# A helical minibinder against immunity protein Imm1

The starting design was a 70-residue helical minibinder that sat with its first and third helices against immunity protein Imm1 from Streptosporangiales. All structures were computer models, and the effects on binding were predicted from them rather than measured.

Target sequence: MTADKVLGDAIRAVQRDMEATGLPGRLGFAVPDWDDLGYLRVEYQGQYSGSGLRGEEKHEPVTALVLIADLAQEVIAEQEWRTWPTCPEHSLGLHPKRVDQAALWMCEGAGGHPVAAIGELA

Starting design: MRRRLIKLYRKLRRLERETGDYEEALERAFDDVPSEELAEAFFEALERLSTGPISKEEFRRLYRRALRRR

Modelled complex:
Amino acid sequence: MTADKVLGDAIRAVQRDMEATGLPGRLGFAVPDWDDLGYLRVEYQGQYSGSGLRGEEKHEPVTALVLIADLAQEVIAEQEWRTWPTCPEHSLGLHPKRVDQAALWMCEGAGGHPVAAIGELA
Amino acid sequence: MRRRLIKLYRKLRRLERETGDYEEALERAFDDVPSEELAEAFFEALERLSTGPISKEEFRRLYRRALRRR
């Protein structure tokens, strides 16, 4: 699987979750003019994630999905000044995590529980 | 103040990714939190932005612990 497909699938999954939960805007990838190292970053509404993308996540779909969701969550939180996404039962922010071979939105409320696979929020 | 809180938030998330340990990441982020005023503002920001449950009492305990190690 190519790096472009892995990254593209990952950002589209997070975009689906934004749309499903009513969060406006579009995610993208960009290299900011000010970034001398030239790493690709997640972009939301003209702002960029605090970290860039490195090598190995580009080839492993679950790793890429967790990382892209994490970076998207970071930039969205900064722009919206609130956590997204949230657990429907606990109203807590969700953690993107790898569990075995799946990338999940995890809630830490009530001792911890999965809410959905990343890309599958309702 | 918000720009300062965003920098702390970014540092915390980066450190959590690097260490895999939220409490360790938070303690390291406290290197840039020289006052209790900023610590309180940081906690309030984290309550609003945070994806994990940490109580105000536990946050304060970790901050005081970090101060003692300086």

Binder helix 1 presented Arg10, Arg13 and Arg17 to an acidic stripe formed by target Asp70, Glu74 and Glu78, while binder Tyr9 lay against target Glu74, Ala77 and Glu78. Binder Arg2, Ile6, Ala45, Arg48 and Leu49 gathered around target Trp81. In the loop after helix 3, binder Thr51 and Pro53 touched target Gly93 and Glu108, respectively. Each variant was made from, and compared with, the best design so far, called the baseline.

## The surface away from the target

The first variant changed binder Asp31 to Glu and Pro34 to Glu, and predicted binding was stronger. Neither position, one in helix 2 and the other in a loop, touched the target consistently before or after. Binder Arg17 even lost its salt bridge to target Glu74, so the contacts did not explain the gain. Both substitutions entered the baseline.

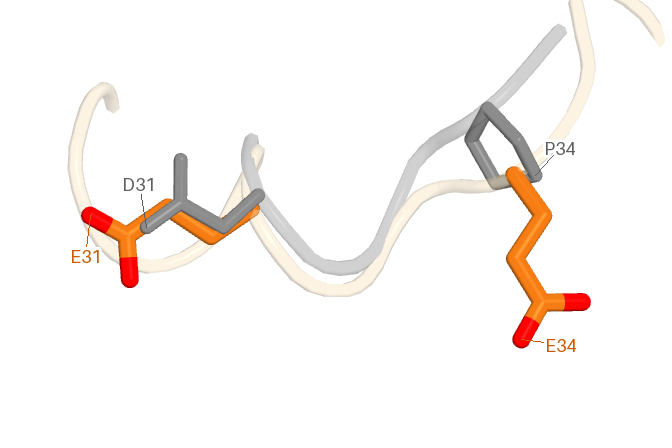
Binder Asp31 to Glu and Pro34 to Glu, with old side chains gray and new ones orange; target residues, otherwise blue, are too distant to appear. Only one of the repeated predictions is pictured each time, with dashes for its possible hydrogen bonds; only those that persist from model to model count as bonds in the text.

## The acidic stripe and the cluster around target Trp81

Changing binder Arg13 to Ile and Leu49 to Tyr brought a large predicted loss. Arg13 had formed a salt bridge with target Asp70 and hydrogen bonds to its backbone and to target Gln73, while Leu49 had nestled against target Ala77, Trp81 and Arg82. The variant could not be placed reliably. Isoleucine cannot supply those polar interactions, and tyrosine may have been too large for the leucine's space.

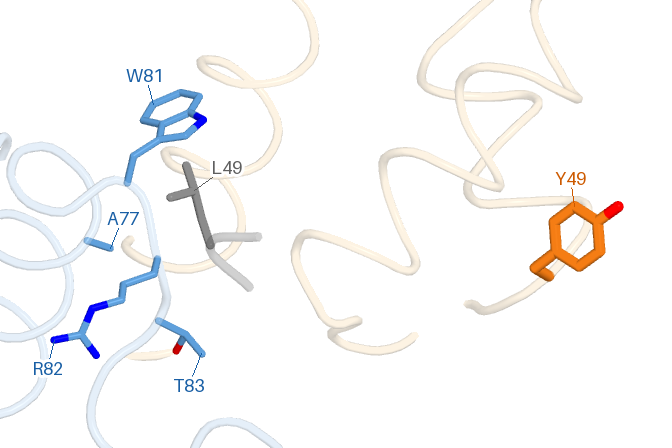
Binder Leu49 to Tyr, overlaid on the earlier pose beside target Ala77, Trp81, Arg82 and Thr83.

With binder Arg13 to Tyr and Thr51 to Lys, predicted affinity was much lower. Tyr13 still lay against target Gln73 and Glu74 but lacked the arginine's salt bridge and hydrogen bonds. Lys51, like the threonine, contacted target Gly93 and His95, and it added a hydrogen bond to target Gln73. That apparently did not compensate, and binder Glu16 also came close to the like-charged target Glu108.

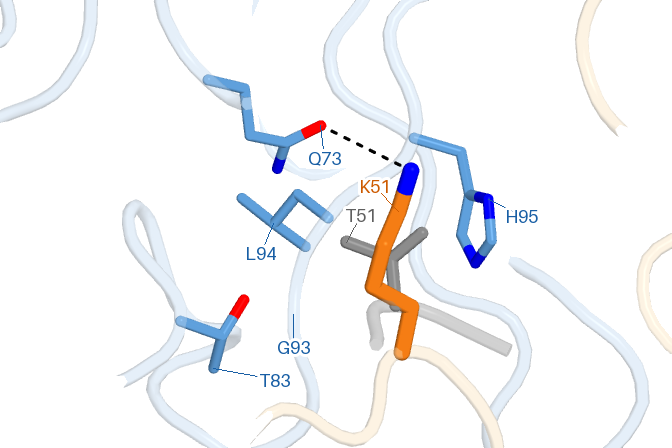
Binder Thr51 to Lys among target Gln73, Thr83, Gly93, Leu94 and His95.

The pairing of binder Arg13 to Pro and Leu49 to Val was strongly disfavored by the calculation. No dependable binding arrangement emerged. Proline removed the charge that had faced target Asp70 and probably disturbed helix 1, since it lacks a backbone amide hydrogen. The shorter valine may also have fallen short of target Ala77 and Trp81.

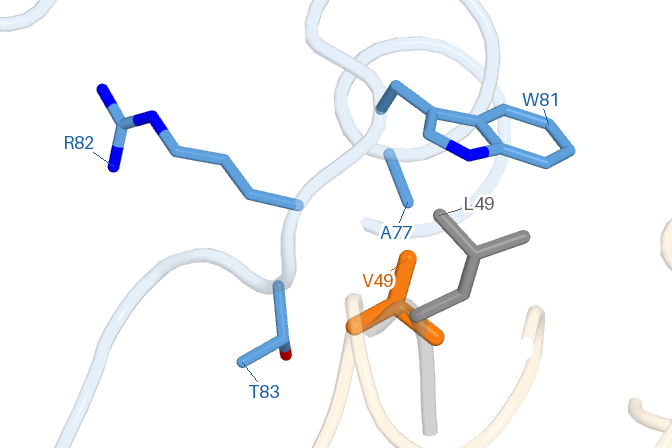
Binder Leu49 to Val, superimposed on the earlier pose with target Ala77, Trp81, Arg82 and Thr83.

Next came binder Arg10 to His and Arg48 to Gln, for which predicted binding was far weaker. Arg10 had paired with target Glu78 and hydrogen-bonded to the backbone of target Tyr48; Arg48 had bonded to the target backbone at Trp81 and Thr83. The new contacts were uncertain, but a short, mostly neutral histidine seemed unlikely to do both jobs of Arg10.

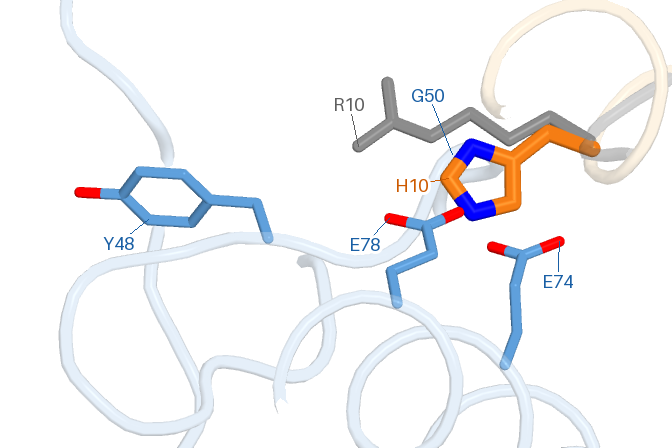
Binder Arg10 to His, laid onto the earlier pose near target Tyr48, Gly50, Glu74 and Glu78.

Binder Leu49 to Asn and Pro53 to His together lowered predicted affinity sharply, leaving the binder's position in doubt. Asparagine put a polar amide where leucine had met the nonpolar surfaces of target Ala77 and Trp81. Replacing the proline that had touched target Glu108 may also have loosened the binder's loop.

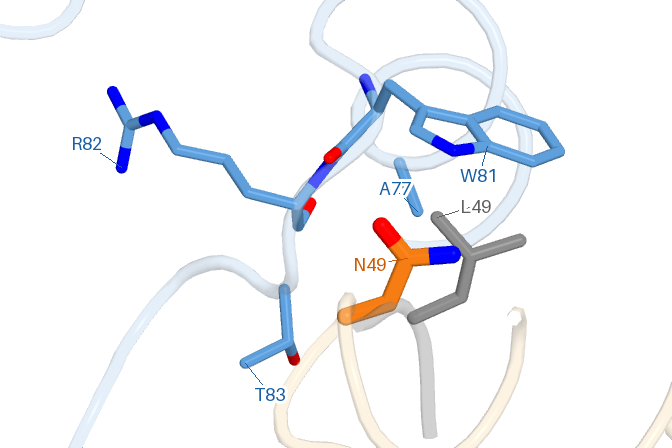
Binder Leu49 to Asn, set in the earlier pose against target Ala77, Trp81, Arg82 and Thr83.

Further along binder helix 1, Glu16 to Asn and Arg17 to Tyr produced a large predicted loss. Glu16 had no regular partner, whereas Arg17 had a hydrogen bond to target Ser51 and a salt bridge to target Asp70. Losing that charge pair was the likelier cause, although there was no trustworthy model of the complex to check.

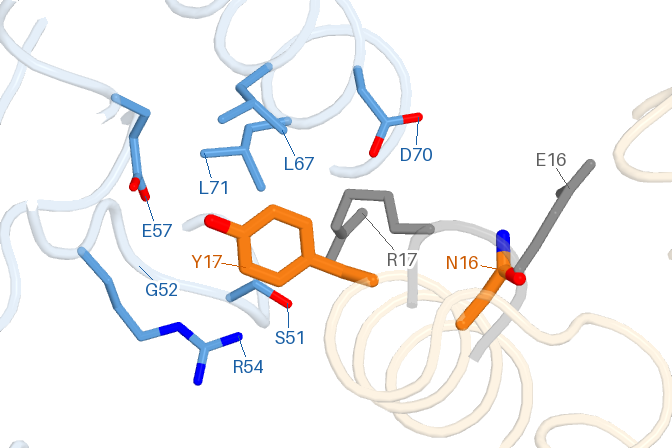
Binder Glu16 to Asn and Arg17 to Tyr, with target residues including Ser51, Leu67, Asp70 and Leu71.

In binder helix 3, Ala45 to Arg and Arg48 to Lys made predicted binding much weaker. Both original residues had rested on target Trp81, and the variant found no convincing placement. Lysine preserved the charge at position 48, so I suspected crowding by the long Arg45, though the two effects could not be separated.

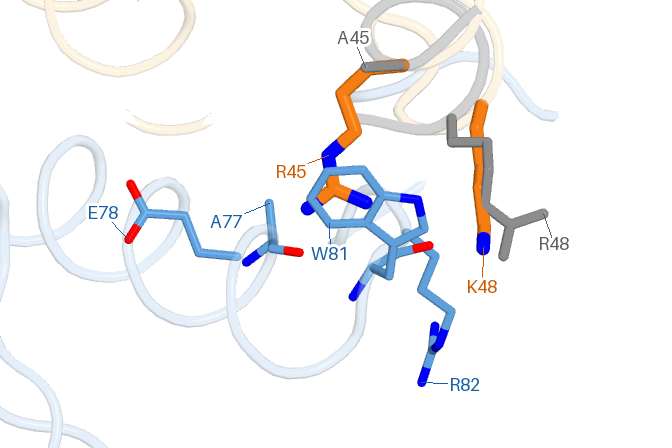
Binder Ala45 to Arg and Arg48 to Lys, overlaid on the earlier pose with target Ala77, Glu78, Trp81 and Arg82.

Combining binder Arg13 to Tyr with Leu49 to Tyr was heavily disfavored by the calculation. Tyr13 could not replace the salt bridge to target Asp70. It had still allowed a defined complex when paired with Lys51, but here there was none, which hinted that Tyr49 added a problem beside target Trp81.

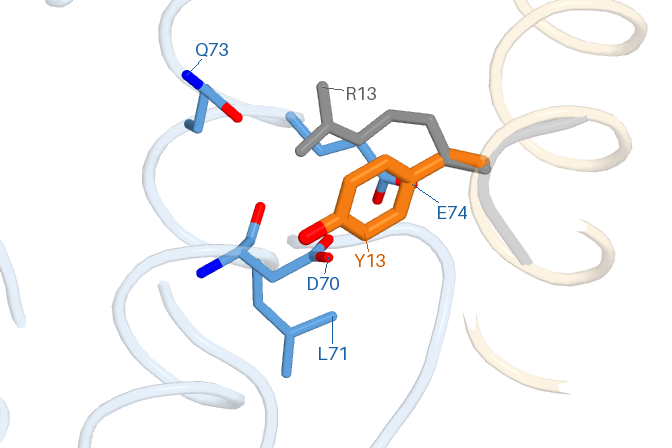
Binder Arg13 to Tyr, placed on the earlier pose beside target Asp70, Leu71, Gln73 and Glu74.

## Target Trp81, the stretch to His95 and their neighbors

The variant with binder Glu16 to Trp and Arg48 to Ile had higher predicted affinity. Where the glutamate had made no lasting contact, Trp16 reached target His95. Ile48 stayed against target Trp81, although the hydrogen bonds made by Arg48 were gone. Added nonpolar contact plausibly outweighed their loss, but neither substitution was tested alone. Both were carried forward.

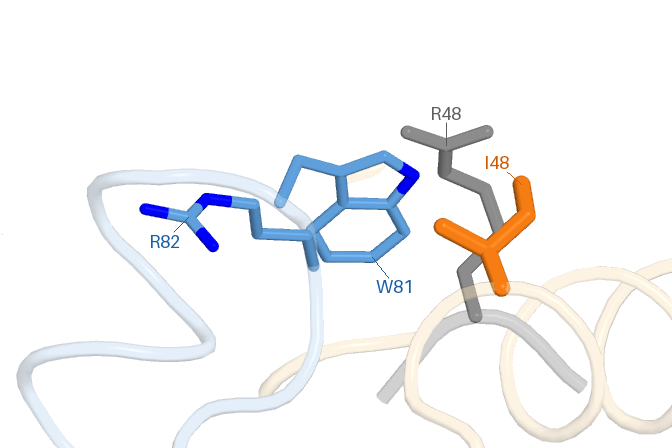
Binder Arg48 to Ile next to target Trp81 and Arg82.

On that baseline, binder Arg10 to Met and Ile48 to Phe weakened predicted binding greatly. Phe48 still touched target Trp81, but Met10 gave up the bonds to target Tyr48 and Glu78 and lay against target Asp70 and Glu74. The whole binder shifted: its Arg3 now paired with target Glu78, its Tyr9 left target Glu74 and Glu78, and its Arg13 lost the hydrogen bond to the target backbone. Arg10 may therefore have helped hold helix 1 in register.

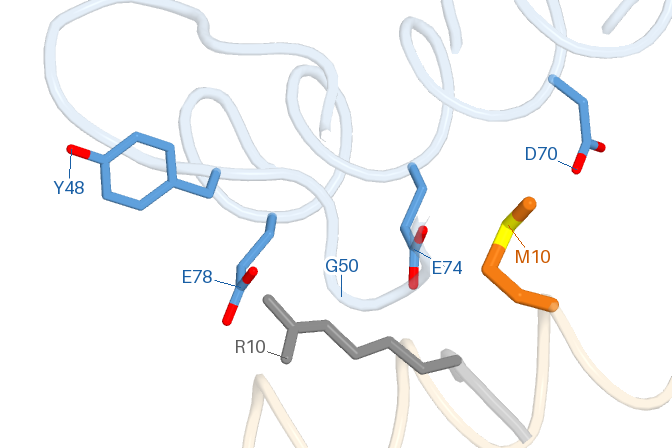
Binder Arg10 to Met with target Tyr48, Gly50, Asp70, Glu74 and Glu78.

Binder Thr51 to Pro and Glu58 to Arg gave a predicted gain. Thr51 had no persistent contact in this baseline, whereas Pro51 fitted against target Thr83 and Leu92 and made a main-chain hydrogen bond with target Gly93. Proline's ring may have held the loop in a suitable shape. Position 58, in helix 4, stayed out of contact, though its charge reversal could have helped at a distance against an acidic target. The baseline took up both substitutions.

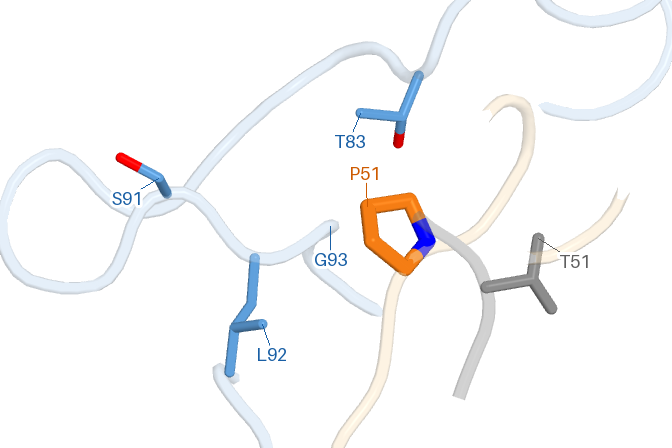
Binder Thr51 to Pro alongside target Thr83, Ser91, Leu92 and Gly93.

## Binder helix 1 and the flanking contacts

Predicted affinity with binder Arg10 to Glu and Ala45 to Glu was far lower. Glu10 occupied much the same place as the arginine, but set a negative charge beside target Glu74 and Glu78, probably turning attraction into repulsion. Glu45 gained a hydrogen bond to target Trp81, yet binder Ile48 and Leu49 lost the backbone hydrogen bonds they had with target Thr83 in this baseline. Leu49 also came away from target Ala77.

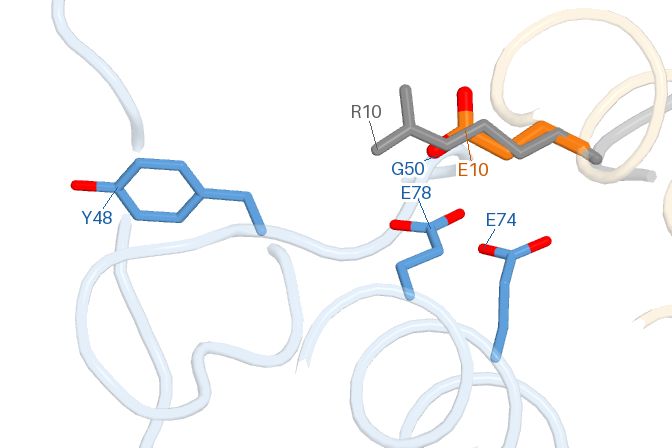
Binder Arg10 to Glu facing target Tyr48, Gly50, Glu74 and Glu78.

The substitutions Ile6 to Arg and Pro51 to Tyr in the binder led to a large predicted loss. Arg6 kept the isoleucine's contact with target Glu78 but not with Trp81. Tyr51 retained none of the proline's hold on target Thr83, Leu92 and Gly93. At both sites, a compact nonpolar residue seemed to fit better than a longer one.

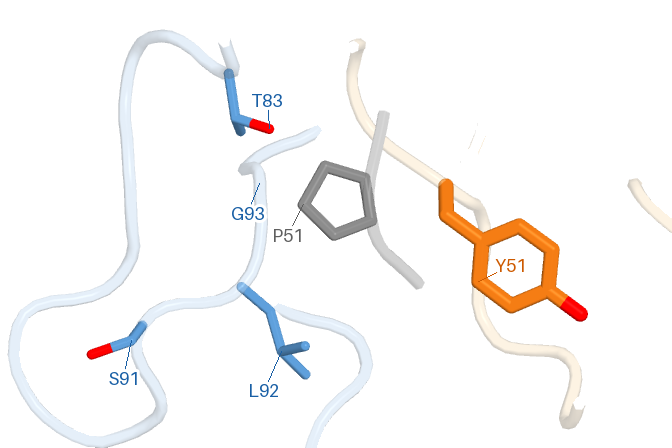
Binder Pro51 to Tyr near target Thr83, Ser91, Leu92 and Gly93.

For binder Ile6 to Thr with Arg13 to His, predicted binding was weaker. The smaller Thr6 no longer reached target Trp81. His13 hydrogen-bonded to target Asp70 and its backbone, but lacked the salt bridge and the hydrogen bond to target Gln73. Keeping part of the arginine's polar network may explain why this loss was milder than in the other variants at position 13, although their companion substitutions differed.

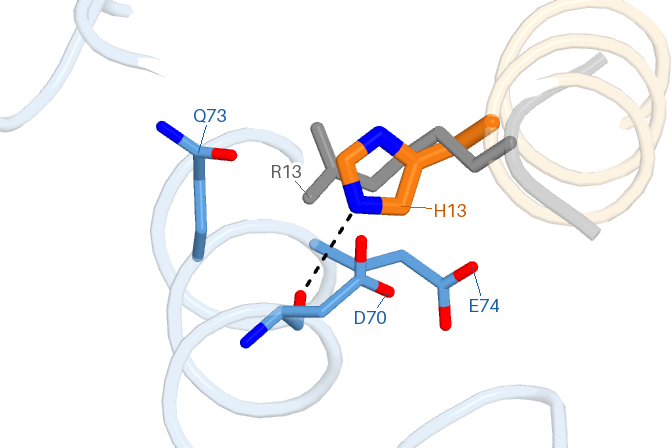
Binder Arg13 to His with target Asp70, Gln73 and Glu74.

A variant carrying binder Arg2 to Gln and Arg10 to Pro was strongly disfavored by the calculation. Arg2 had leaned on target Trp81, and Arg10 had linked target Tyr48 and Glu78. The resulting complex was too uncertain to interpret, but proline could not make those links and probably distorted helix 1.

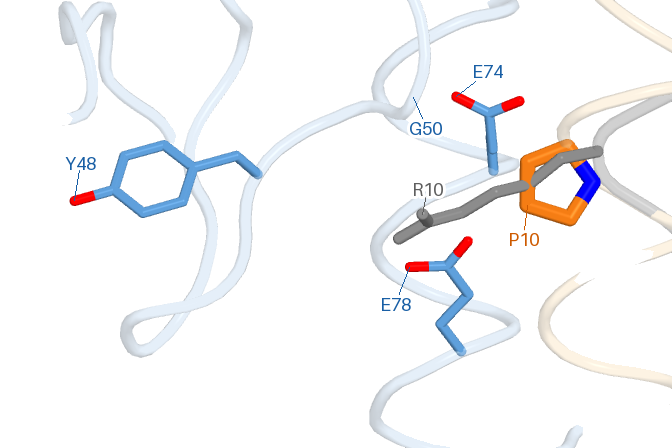
Binder Arg10 to Pro, superimposed on the earlier pose near target Tyr48, Gly50, Glu74 and Glu78.

## The whole interface

The best design carried Glu16 to Trp, Asp31 to Glu, Pro34 to Glu, Arg48 to Ile, Thr51 to Pro and Glu58 to Arg. Its predicted binding was far stronger than that of the starting design, and its interface was modelled with confidence.

Final design: MRRRLIKLYRKLRRLWRETGDYEEALERAFEDVESEELAEAFFEALEILSPGPISKERFRRLYRRALRRR

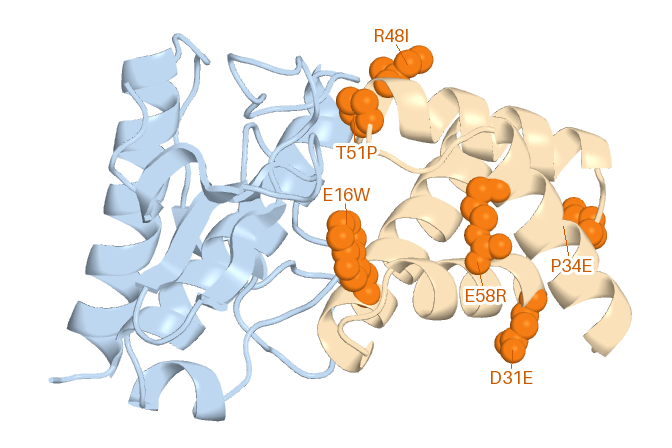
The final complex, with the target pale blue, the binder pale orange and side chains that differ from the start as orange spheres.

The predictions favored a binder helix with arginines at positions 10, 13 and 17, long and positive enough to pair with target Glu78 and Asp70 while hydrogen-bonding to nearby groups. Binder Tyr9 lay alongside but was never varied. Around target Trp81, they favored the nonpolar binder residues Ile6, Ile48 and Leu49, with a small Ala45. At the edge, they favored an aromatic Trp16 against target His95 and a rigid Pro51 against target Thr83 and Leu92.

The calculation disfavored variants that replaced any of those three arginines, put proline into helix 1, pointed a negative charge at the acidic stripe, or changed the size or polarity of binder Ile6, Ala45 or Leu49. Because substitutions always came in pairs, these preferences for individual positions remained inferences. Taken together, the predictions favored preserving the charged core and adding well-fitted nonpolar contacts around it.